This case study concerns holo-[acyl-carrier-protein] synthase and a 68-residue minibinder designed against it.

Target sequence: MITGIGLDVIETERIAEKIQKEQGFRELIFAPEEVDYCEPKTHKYEHYAARFAAKEAFFKALGTGWTTGTAFNEIIVLGDENGKPELKLTGQTAATLQYLSLDKVKISLSHLKNIAAAVVVIED
Starting binder sequence: MNSVKQIRFLLYEFYDIHKDDKDEAEYYFNQFEQVADELEALADSEELEDEIDELREDIDELRAIVNQ

Predicted structure:
Amino acid sequence: MITGIGLDVIETERIAEKIQKEQGFRELIFAPEEVDYCEPKTHKYEHYAARFAAKEAFFKALGTGWTTGTAFNEIIVLGDENGKPELKLTGQTAATLQYLSLDKVKISLSHLKNIAAAVVVIED
Amino acid sequence: MNSVKQIRFLLYEFYDIHKDDKDEAEYYFNQFEQVADELEALADSEELEDEIDELREDIDELRAIVNQ
């Protein structure tokens, strides 16, 4: 049973500008694992933007949105070689959202030079 | 856990990211208002309540800018 769906689309340049120009933005939004994944990529800001969109889509799918017990850098979006992105929770966010079965959170990402998109589906 | 200062930082960042899309900006203003409500329910000092009031004033100011 689907209990939530979230969709987000973001311009890659907006995320690129924040990472480049705003001290602290990257570390507050992205976990170290995500930084390590994205930084060596030729088109790194497309990868960052896709992960940002995924986190926004995730909070939209929850229906409660972002809460004081959650943080963007504690929601980690990891890709694999099969192109199946996965979501991992850490820190206080994992505790706050412990009711979620992460194997029932499905994510799809897409990105072009200028635009990144993410869809998150939460099942029960 | 984000502090009130970090939450205000995120408010301005998300505003700047989304300000050209009124519907998306309004979605986030409502999200930050919900966060302010949660913080107020947990507040245990006048200082923290004052910080939360400042966050609400920031939200109102930015919302007014988006809607002009």
């Amino acid at each position: 049973m689907i209990t939530g769906i979230g969709l987000d689309v973001i311009e890659t340049e907006r995320i690129a500008e924040k990472i480049q120009k705003e001290q602290g933005f990257r570390e507050l939004i992205f976990a170290p694992e995500e930084v390590d994944y994205c930084e060596p990529k030729t088109h790194k800001y497309e990868h960052y933007a896709a992960r940002f969109a995924a986190k926004e889509a995730f909070f939209k799918a929850l229906g409660t949105g972002w809460t004081t017990g959650t943080a963007f850098n504690e929601i980690i979006v990891l890709g694999d070689e099969n192109g199946k992105p996965e979501l991992k929770l850490t820190g206080q966010t994992a505790a706050t959202l412990q009711y979620l079965s992460l194997d029932k959170v499905k994510i799809s990402l897409s990105h072009l030079k200028n635009i990144a998109a993410a869809v998150v589906v939460i099942e029960d | 856990m984000n502090s009130v200062k970090q939450i205000r930082f995120l408010l301005y960042e998300f505003y700047d990211i989304h300000k050209d899309d009124k519907d998306e900006a309004e979605y986030y203003f409502n999200q930050f208002e919900q966060v302010a409500d949660e913080l107020e329910a947990l507040a245990d000092s006048e200082e923290l309540e004052d910080e939360i009031d400042e966050l609400r004033e920031d939200i109102d100011e930015l919302r007014a800018i988006v809607n002009q």

The structures are computed, and each effect on binding described here is likewise a calculated estimate of interface quality, not a laboratory measurement.

Candidate 1: F14L

The mutation F14L, on the binder's first helix, is predicted to be far more detrimental to binding the target than leaving the starting design, the first reference, unchanged. In the reference, F14 packs against I29, F52 and F72 of the target, a wholly hydrophobic group with two aromatic rings. With leucine, the binder is no longer placed confidently on the target, so no new contacts can be read. Leucine is still hydrophobic, so the likely loss is the size and aromatic character of the ring. The reference keeps F14.

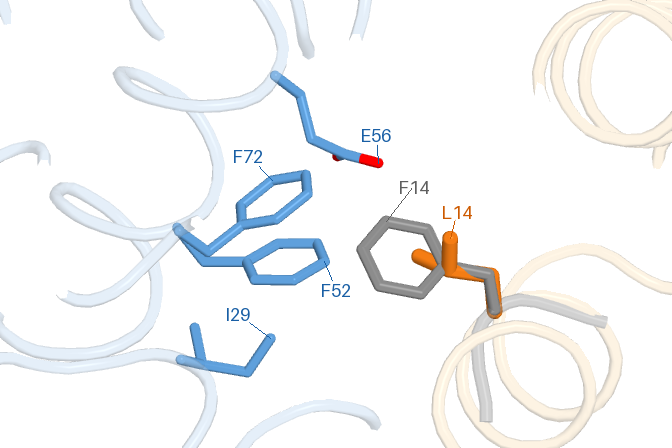
F14L on the binder, with the old side chain in gray, the new one in orange and target residues I29, F52, E56 and F72 in blue. The close-ups each come from a single predicted structure, whose polar contacts are dashed; some don't hold up in repeat predictions, and the text doesn't count them.

Candidate 2: F9M

With F9M installed, the binder is expected to prove a far inferior binder. Residue 9 lies on the first helix, where the phenylalanine packs against F25 and L28 of the target. Methionine is also hydrophobic and fairly large, yet the modelled complex loses its confident placement. An aromatic ring may suit F25 and L28 better than a flexible, unbranched chain does. F9 stays in the reference.

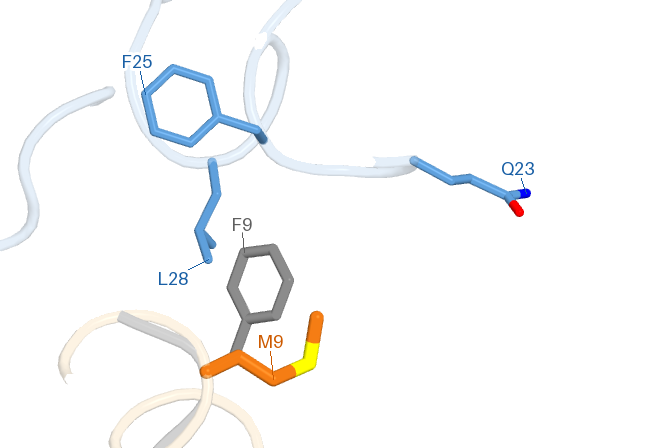
F9M on the binder, shown with target residues Q23, F25 and L28.

Candidate 3: E38A

The binder with E38A is predicted to underperform the reference by a wide margin. E38 is on the second helix, beside the target loop that holds T67 and T68. It packs on both threonines and hydrogen-bonds to T68, through that residue's backbone as well as its side chain. Alanine is too short to reach as far and has no polar group to offer, and no confident placement of the binder remains. The lost hydrogen bonding is the probable reason. The reference retains E38.

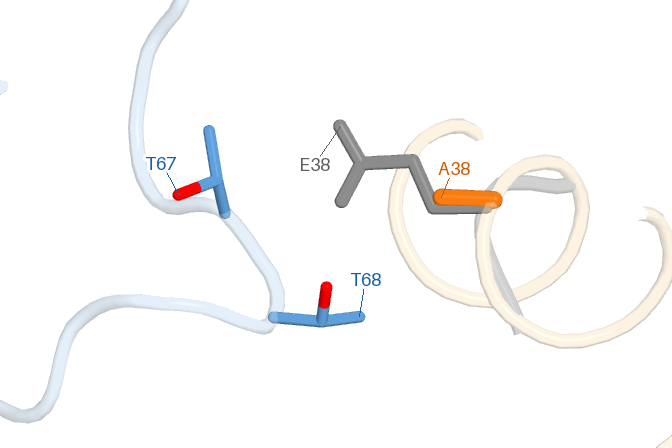
E38A on the binder, shown with target residues T67 and T68.

Candidate 4: E24T and E38L

For this binder, E24T and E38L together are predicted to hinder binding severely. Both positions are on the second helix. In the reference, E24 forms a salt bridge with K60 of the target, although it also sits near the like-charged D8 and E56; E38 makes the threonine contacts described above. Threonine removes the charge at 24, and leucine replaces a polar side chain with a greasy one at 38. The complex is not confidently placed, and the pair cannot be separated here. Still, leucine has the bulk that alanine lacked, so size alone does not appear to satisfy position 38. Neither mutation is adopted.

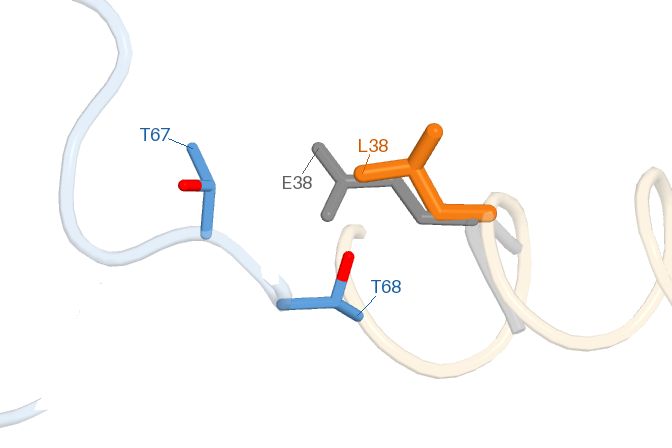
E38L on the binder, shown with target residues T67 and T68.

Candidate 5: D16L

It is D16L that is being evaluated, and the resulting binder is predicted to be a far looser binder of the target than the reference. D16, on the first helix, packs on K18 of the target and forms a salt bridge with it. Leucine could offer hydrophobic contact but no negative charge, and the confident placement disappears. The likely cost is an unpaired lysine where there had been a charge pair. D16 remains in the reference.

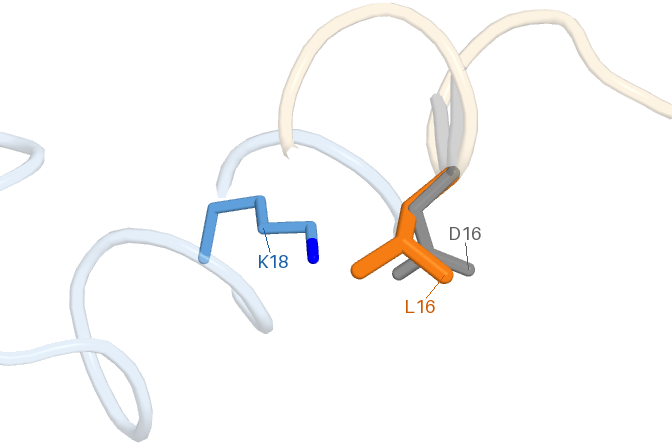
D16L on the binder, shown with target residue K18.

Candidate 6: L10V and E13V

The double mutation L10V and E13V is likely, relative to the reference, to be strongly detrimental to binding the target. On the first helix, L10 packs on L28 and W66 of the target. E13 packs on K18, E22 and F25, and pairs its charge with K18 while lying close to the like-charged E22. Valine is smaller than leucine and, at position 13, uncharged. No confident placement survives to show which change matters more; lost bulk and a lost salt bridge are both plausible causes. The reference is again unchanged.

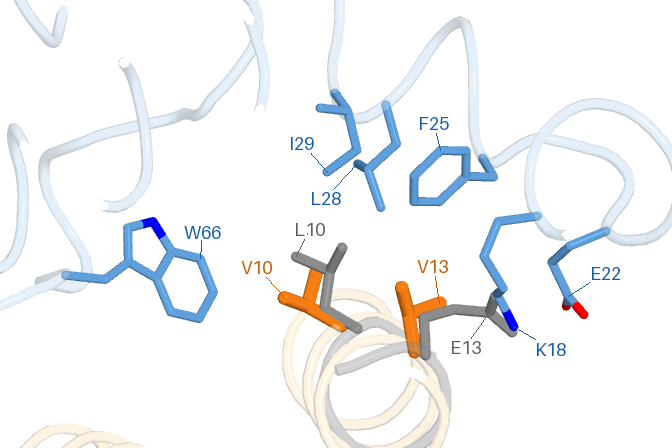
L10V and E13V on the binder, shown with target residues K18, E22, F25, L28, I29 and W66.

Candidate 7: N2L

With N2L installed, the binder is predicted to prove a far superior binder. Residue 2 lies in the loop ahead of the first helix. There the asparagine makes only slight contact with L28, W66, T70 and A71 of the target, whereas the leucine packs firmly on W66. Elsewhere, F9 gains contact with Q23, while E13 moves out of contact with E22 and I17 no longer packs on F52. The simplest inference is that a hydrophobic side chain suits the broad aromatic surface of W66 better than a polar amide. N2L is carried forward, and the design containing it is now the reference.

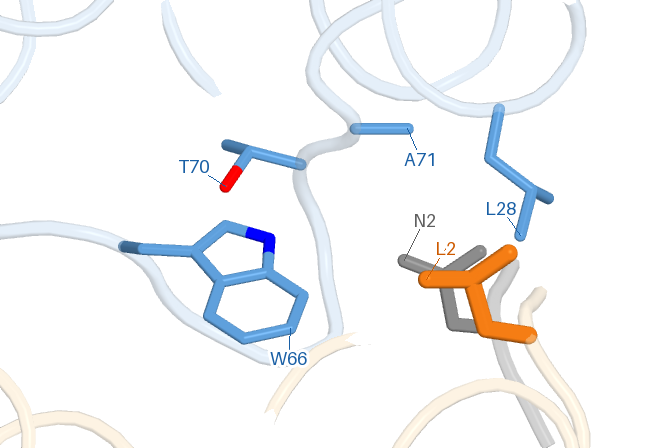
N2L on the binder, shown with target residues L28, W66, T70 and A71.

Candidate 8: D16E and D20R

The binder with D16E and D20R is predicted to underperform the reference by a wide margin. D16, on the first helix, pairs with K18 of the target; D20, in the loop between the helices, pairs with R14. D16E keeps the negative charge on a longer side chain, but D20R puts a positive charge opposite a positive one. Repulsion at R14 is a reasonable suspect, though the change at 16 may contribute, and with no confident placement the two cannot be told apart. Both aspartates stay.

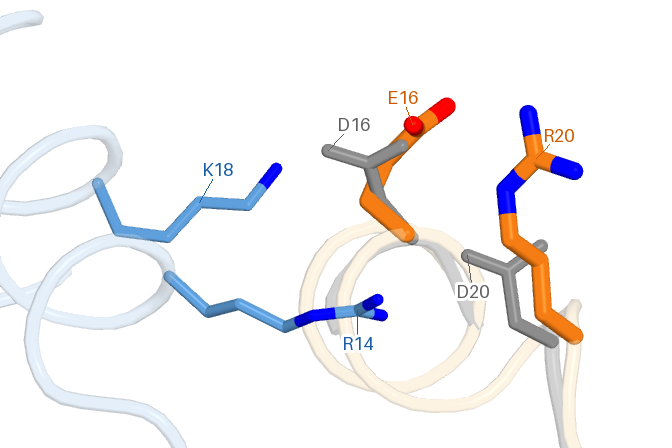
D16E and D20R on the binder, shown with target residues R14 and K18.

Candidate 9: Y28F

For this binder, Y28F is predicted to hinder binding severely. Y28 is on the second helix, where it packs on E56 of the target and hydrogen-bonds to it. Phenylalanine keeps the ring and the packing but loses the hydrogen bond. Around it, M1 gains contact with T68 and E13 again sits against E22, while F9 loses Q23. Since the two side chains differ only by a hydroxyl group, the missing hydrogen bond to a charged residue is the likely cause. The reference keeps Y28.

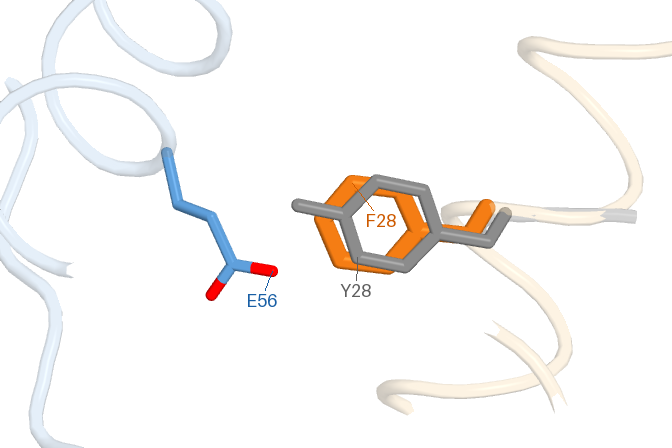
Y28F on the binder, shown with target residue E56.

Candidate 10: F9S and E13Y

It is F9S with E13Y that is being evaluated, and the resulting binder is predicted to be a far looser binder of the target than the reference. In the present reference, F9 packs on Q23, G24, F25 and L28 of the target, and E13 packs on K18 and F25 while forming a salt bridge with K18. Serine is small and polar, and tyrosine carries no negative charge for the lysine. The binder loses its confident placement. Either loss could be responsible, and this pair does not say which dominates. Neither mutation is kept.

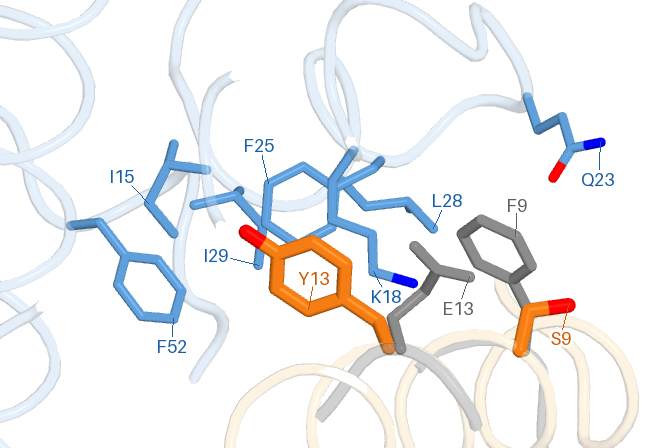
F9S and E13Y on the binder, shown with target residues I15, K18, Q23, F25, L28, I29 and F52.

Candidate 11: Q34R

The mutation Q34R is likely, relative to the reference, to be neutral for binding the target. On the second helix, the side chain of Q34 hydrogen-bonds to the backbone of T64 in a target loop. Arginine gives that up and makes only slight contact with T64, while I17 regains its packing on F52. The lost hydrogen bond probably contributes little by itself. With no predicted advantage, the mutation is not adopted.

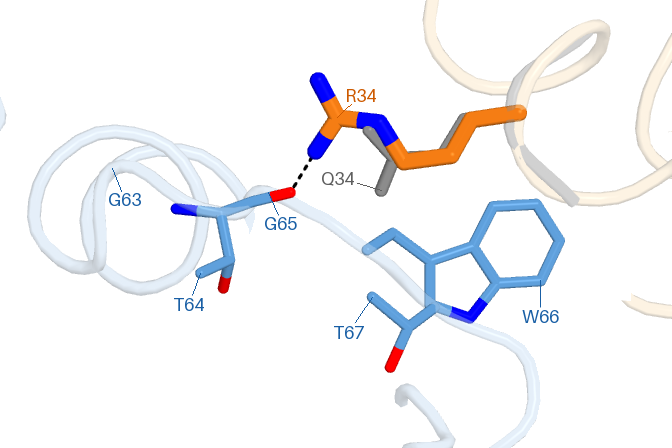
Q34R on the binder, shown with target residues G63, T64, G65, W66 and T67.

Candidate 12: Q34N

With Q34N installed, the binder is predicted to prove an equivalent binder. Asparagine has the same amide group as glutamine on a shorter side chain, and it makes no lasting contact with the target, so the hydrogen bond to the T64 backbone is lost again. The result suggests that this position tolerates a change of length as well as of charge. Q34 stays in the reference.

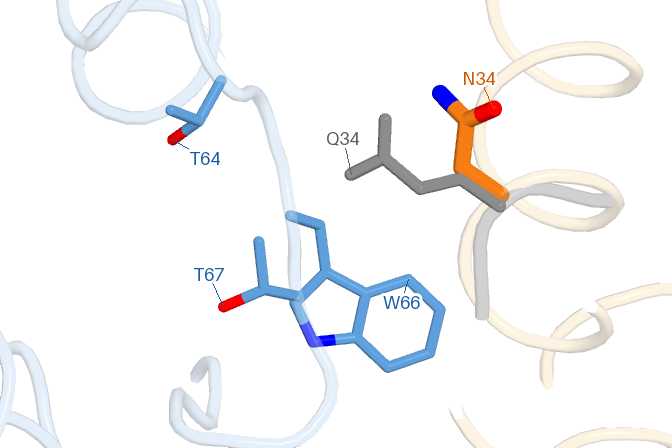
Q34N on the binder, shown with target residues T64, W66 and T67.

Candidate 13: Q31Y

The binder with Q31Y is predicted to underperform the reference, by a clear though not extreme margin. Q31, on the second helix, packs on G65 of the target, and its side chain hydrogen-bonds to the backbone of W66. Tyrosine still packs on G65 and adds contact with W66, but the hydrogen bond goes. The extra aromatic contact apparently does not repay that polar loss. Q31 is retained.

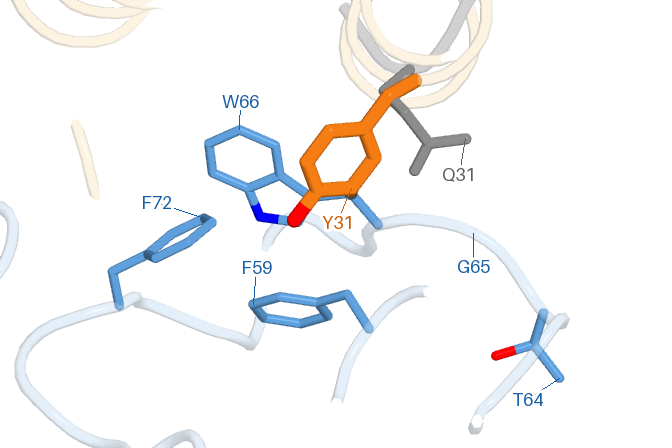
Q31Y on the binder, shown with target residues F59, T64, G65, W66 and F72.

Candidate 14: Y28W and L39V

For this binder, Y28W and L39V together are predicted to help binding, by a clear margin. Both lie on the second helix. W28 keeps the tyrosine's hydrogen bond to E56 of the target and its packing there, and reaches further to pack on F59 and F72. At position 39, leucine's packing on T68 shrinks to slight contact with valine. I17 also packs on F52, and Q31 on W66. The added aromatic contact at 28 is the likelier source of the gain, though the mutations were not tested separately. Both are carried forward, joining N2L in the reference.

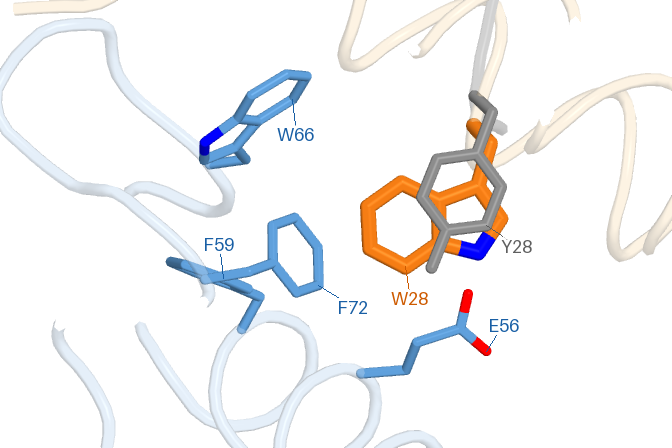
Y28W on the binder, shown with target residues E56, F59, W66 and F72.

Candidate 15: Y27F and W28I

It is Y27F with W28I that is being evaluated, and the resulting binder is predicted to be a far looser binder of the target than the reference. On the second helix, F27 still packs on K60 of the target, as Y27 did. I28, however, makes only slight contact with E56, losing the hydrogen bond and the packing on F59 and F72. Q31 also shifts its packing from W66 to G65, and V35 loses T67. The contacts point towards W28I as the main cause, but do not prove it. Y27 and W28 remain.

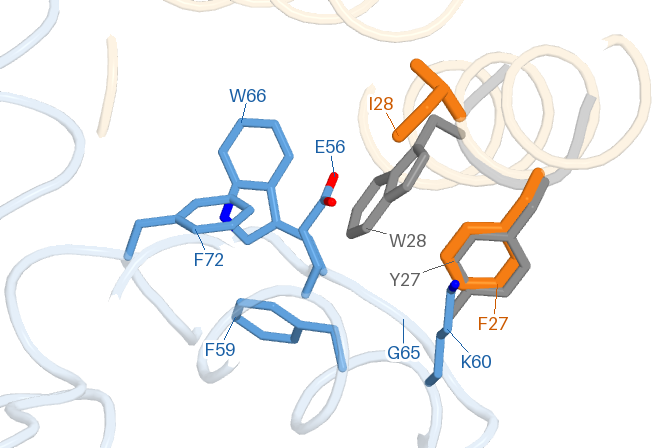
Y27F and W28I on the binder, shown with target residues E56, F59, K60, G65, W66 and F72.

Candidate 16: E26N

The mutation E26N is likely, relative to the reference, to be neutral for binding the target. Position 26 is on the second helix, and neither the glutamate nor the asparagine makes any lasting contact with the target. Removing a charge here therefore disturbs no direct interaction. E26 is left in place.

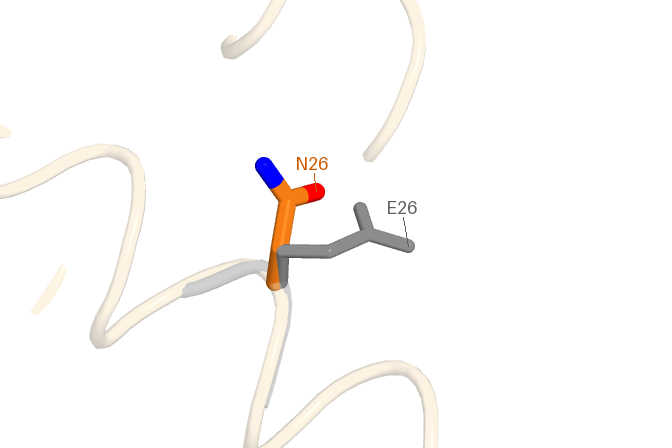
E26N on the binder, with no target residue close enough to be drawn.

Candidate 17: F9A and V39L

With F9A and V39L installed, the binder is predicted to prove a far inferior binder. On the first helix, F9 packs on G24, F25 and L28 of the target; on the second, V39 only grazes T68. Alanine removes nearly all the bulk at 9, while leucine restores the starting residue at 39. Confident placement is lost. The missing ring is the likelier cause, although the mutations came together. Neither is adopted.

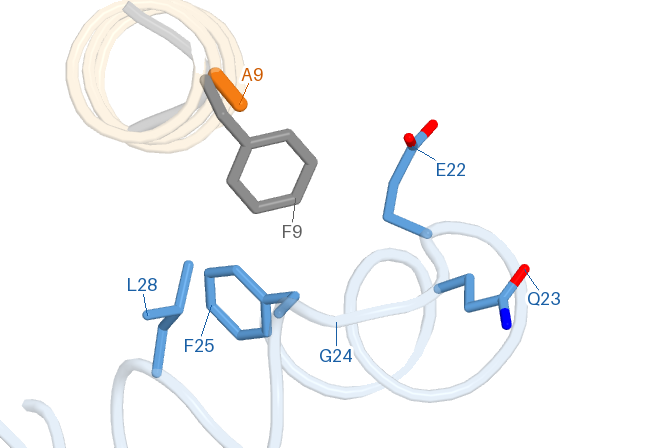
F9A on the binder, shown with target residues E22, Q23, G24, F25 and L28.

The final design

The best design overall is the reference from candidate 14, which carries N2L, Y28W and L39V and is predicted to bind far better than the starting design.

Final binder sequence: MLSVKQIRFLLYEFYDIHKDDKDEAEYWFNQFEQVADEVEALADSEELEDEIDELREDIDELRAIVNQ

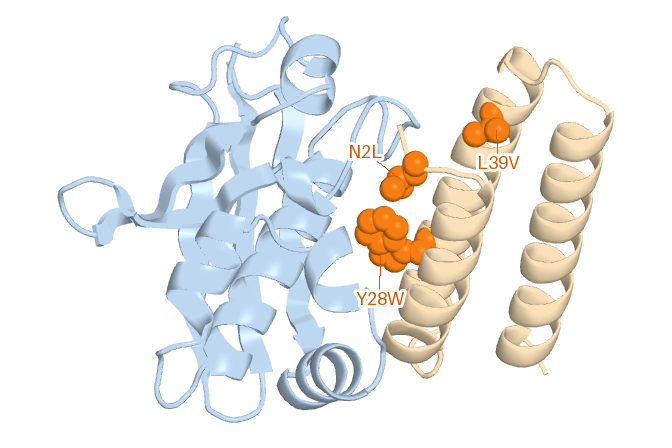
The whole final complex, with the target in pale blue, the binder in pale orange and the side chains that differ from the start as orange spheres.

What this target wants from a binder

The predictions favor a binder that meets the target's hydrophobic patches with large side chains and its charged and polar groups with well-matched partners.

On the first helix, positions 9 and 14 call for phenylalanine. At 14, facing I29, F52 and F72, even leucine falls short. At 9, facing F25 and L28, methionine fails alone, and serine and alanine fail in company with other mutations. Leucine at position 2 gives W66 a hydrophobic partner where asparagine gives little.

Position 28 wants an aromatic side chain that can also hydrogen-bond to E56. Tyrosine does this, and tryptophan adds contact with F59 and F72; phenylalanine lacks the hydrogen bond, and isoleucine, tested alongside Y27F, lacks both features.

Near K18, a negative charge at 16 is favored over leucine, and glutamate at 13 probably helps too, though it was only changed in pairs. Aspartate at 20 suits R14, with the same caution. Glutamate at 38 should keep its polar contacts with T68, and glutamine at 31 its hydrogen bond to the W66 backbone, even when a substitute offers more packing.

Positions 26 and 34 look tolerant and may be freer for other design needs. The changes to avoid are trimming the buried aromatic residues, stripping charge from salt bridges, and trading a hydrogen bond for hydrophobic contact alone.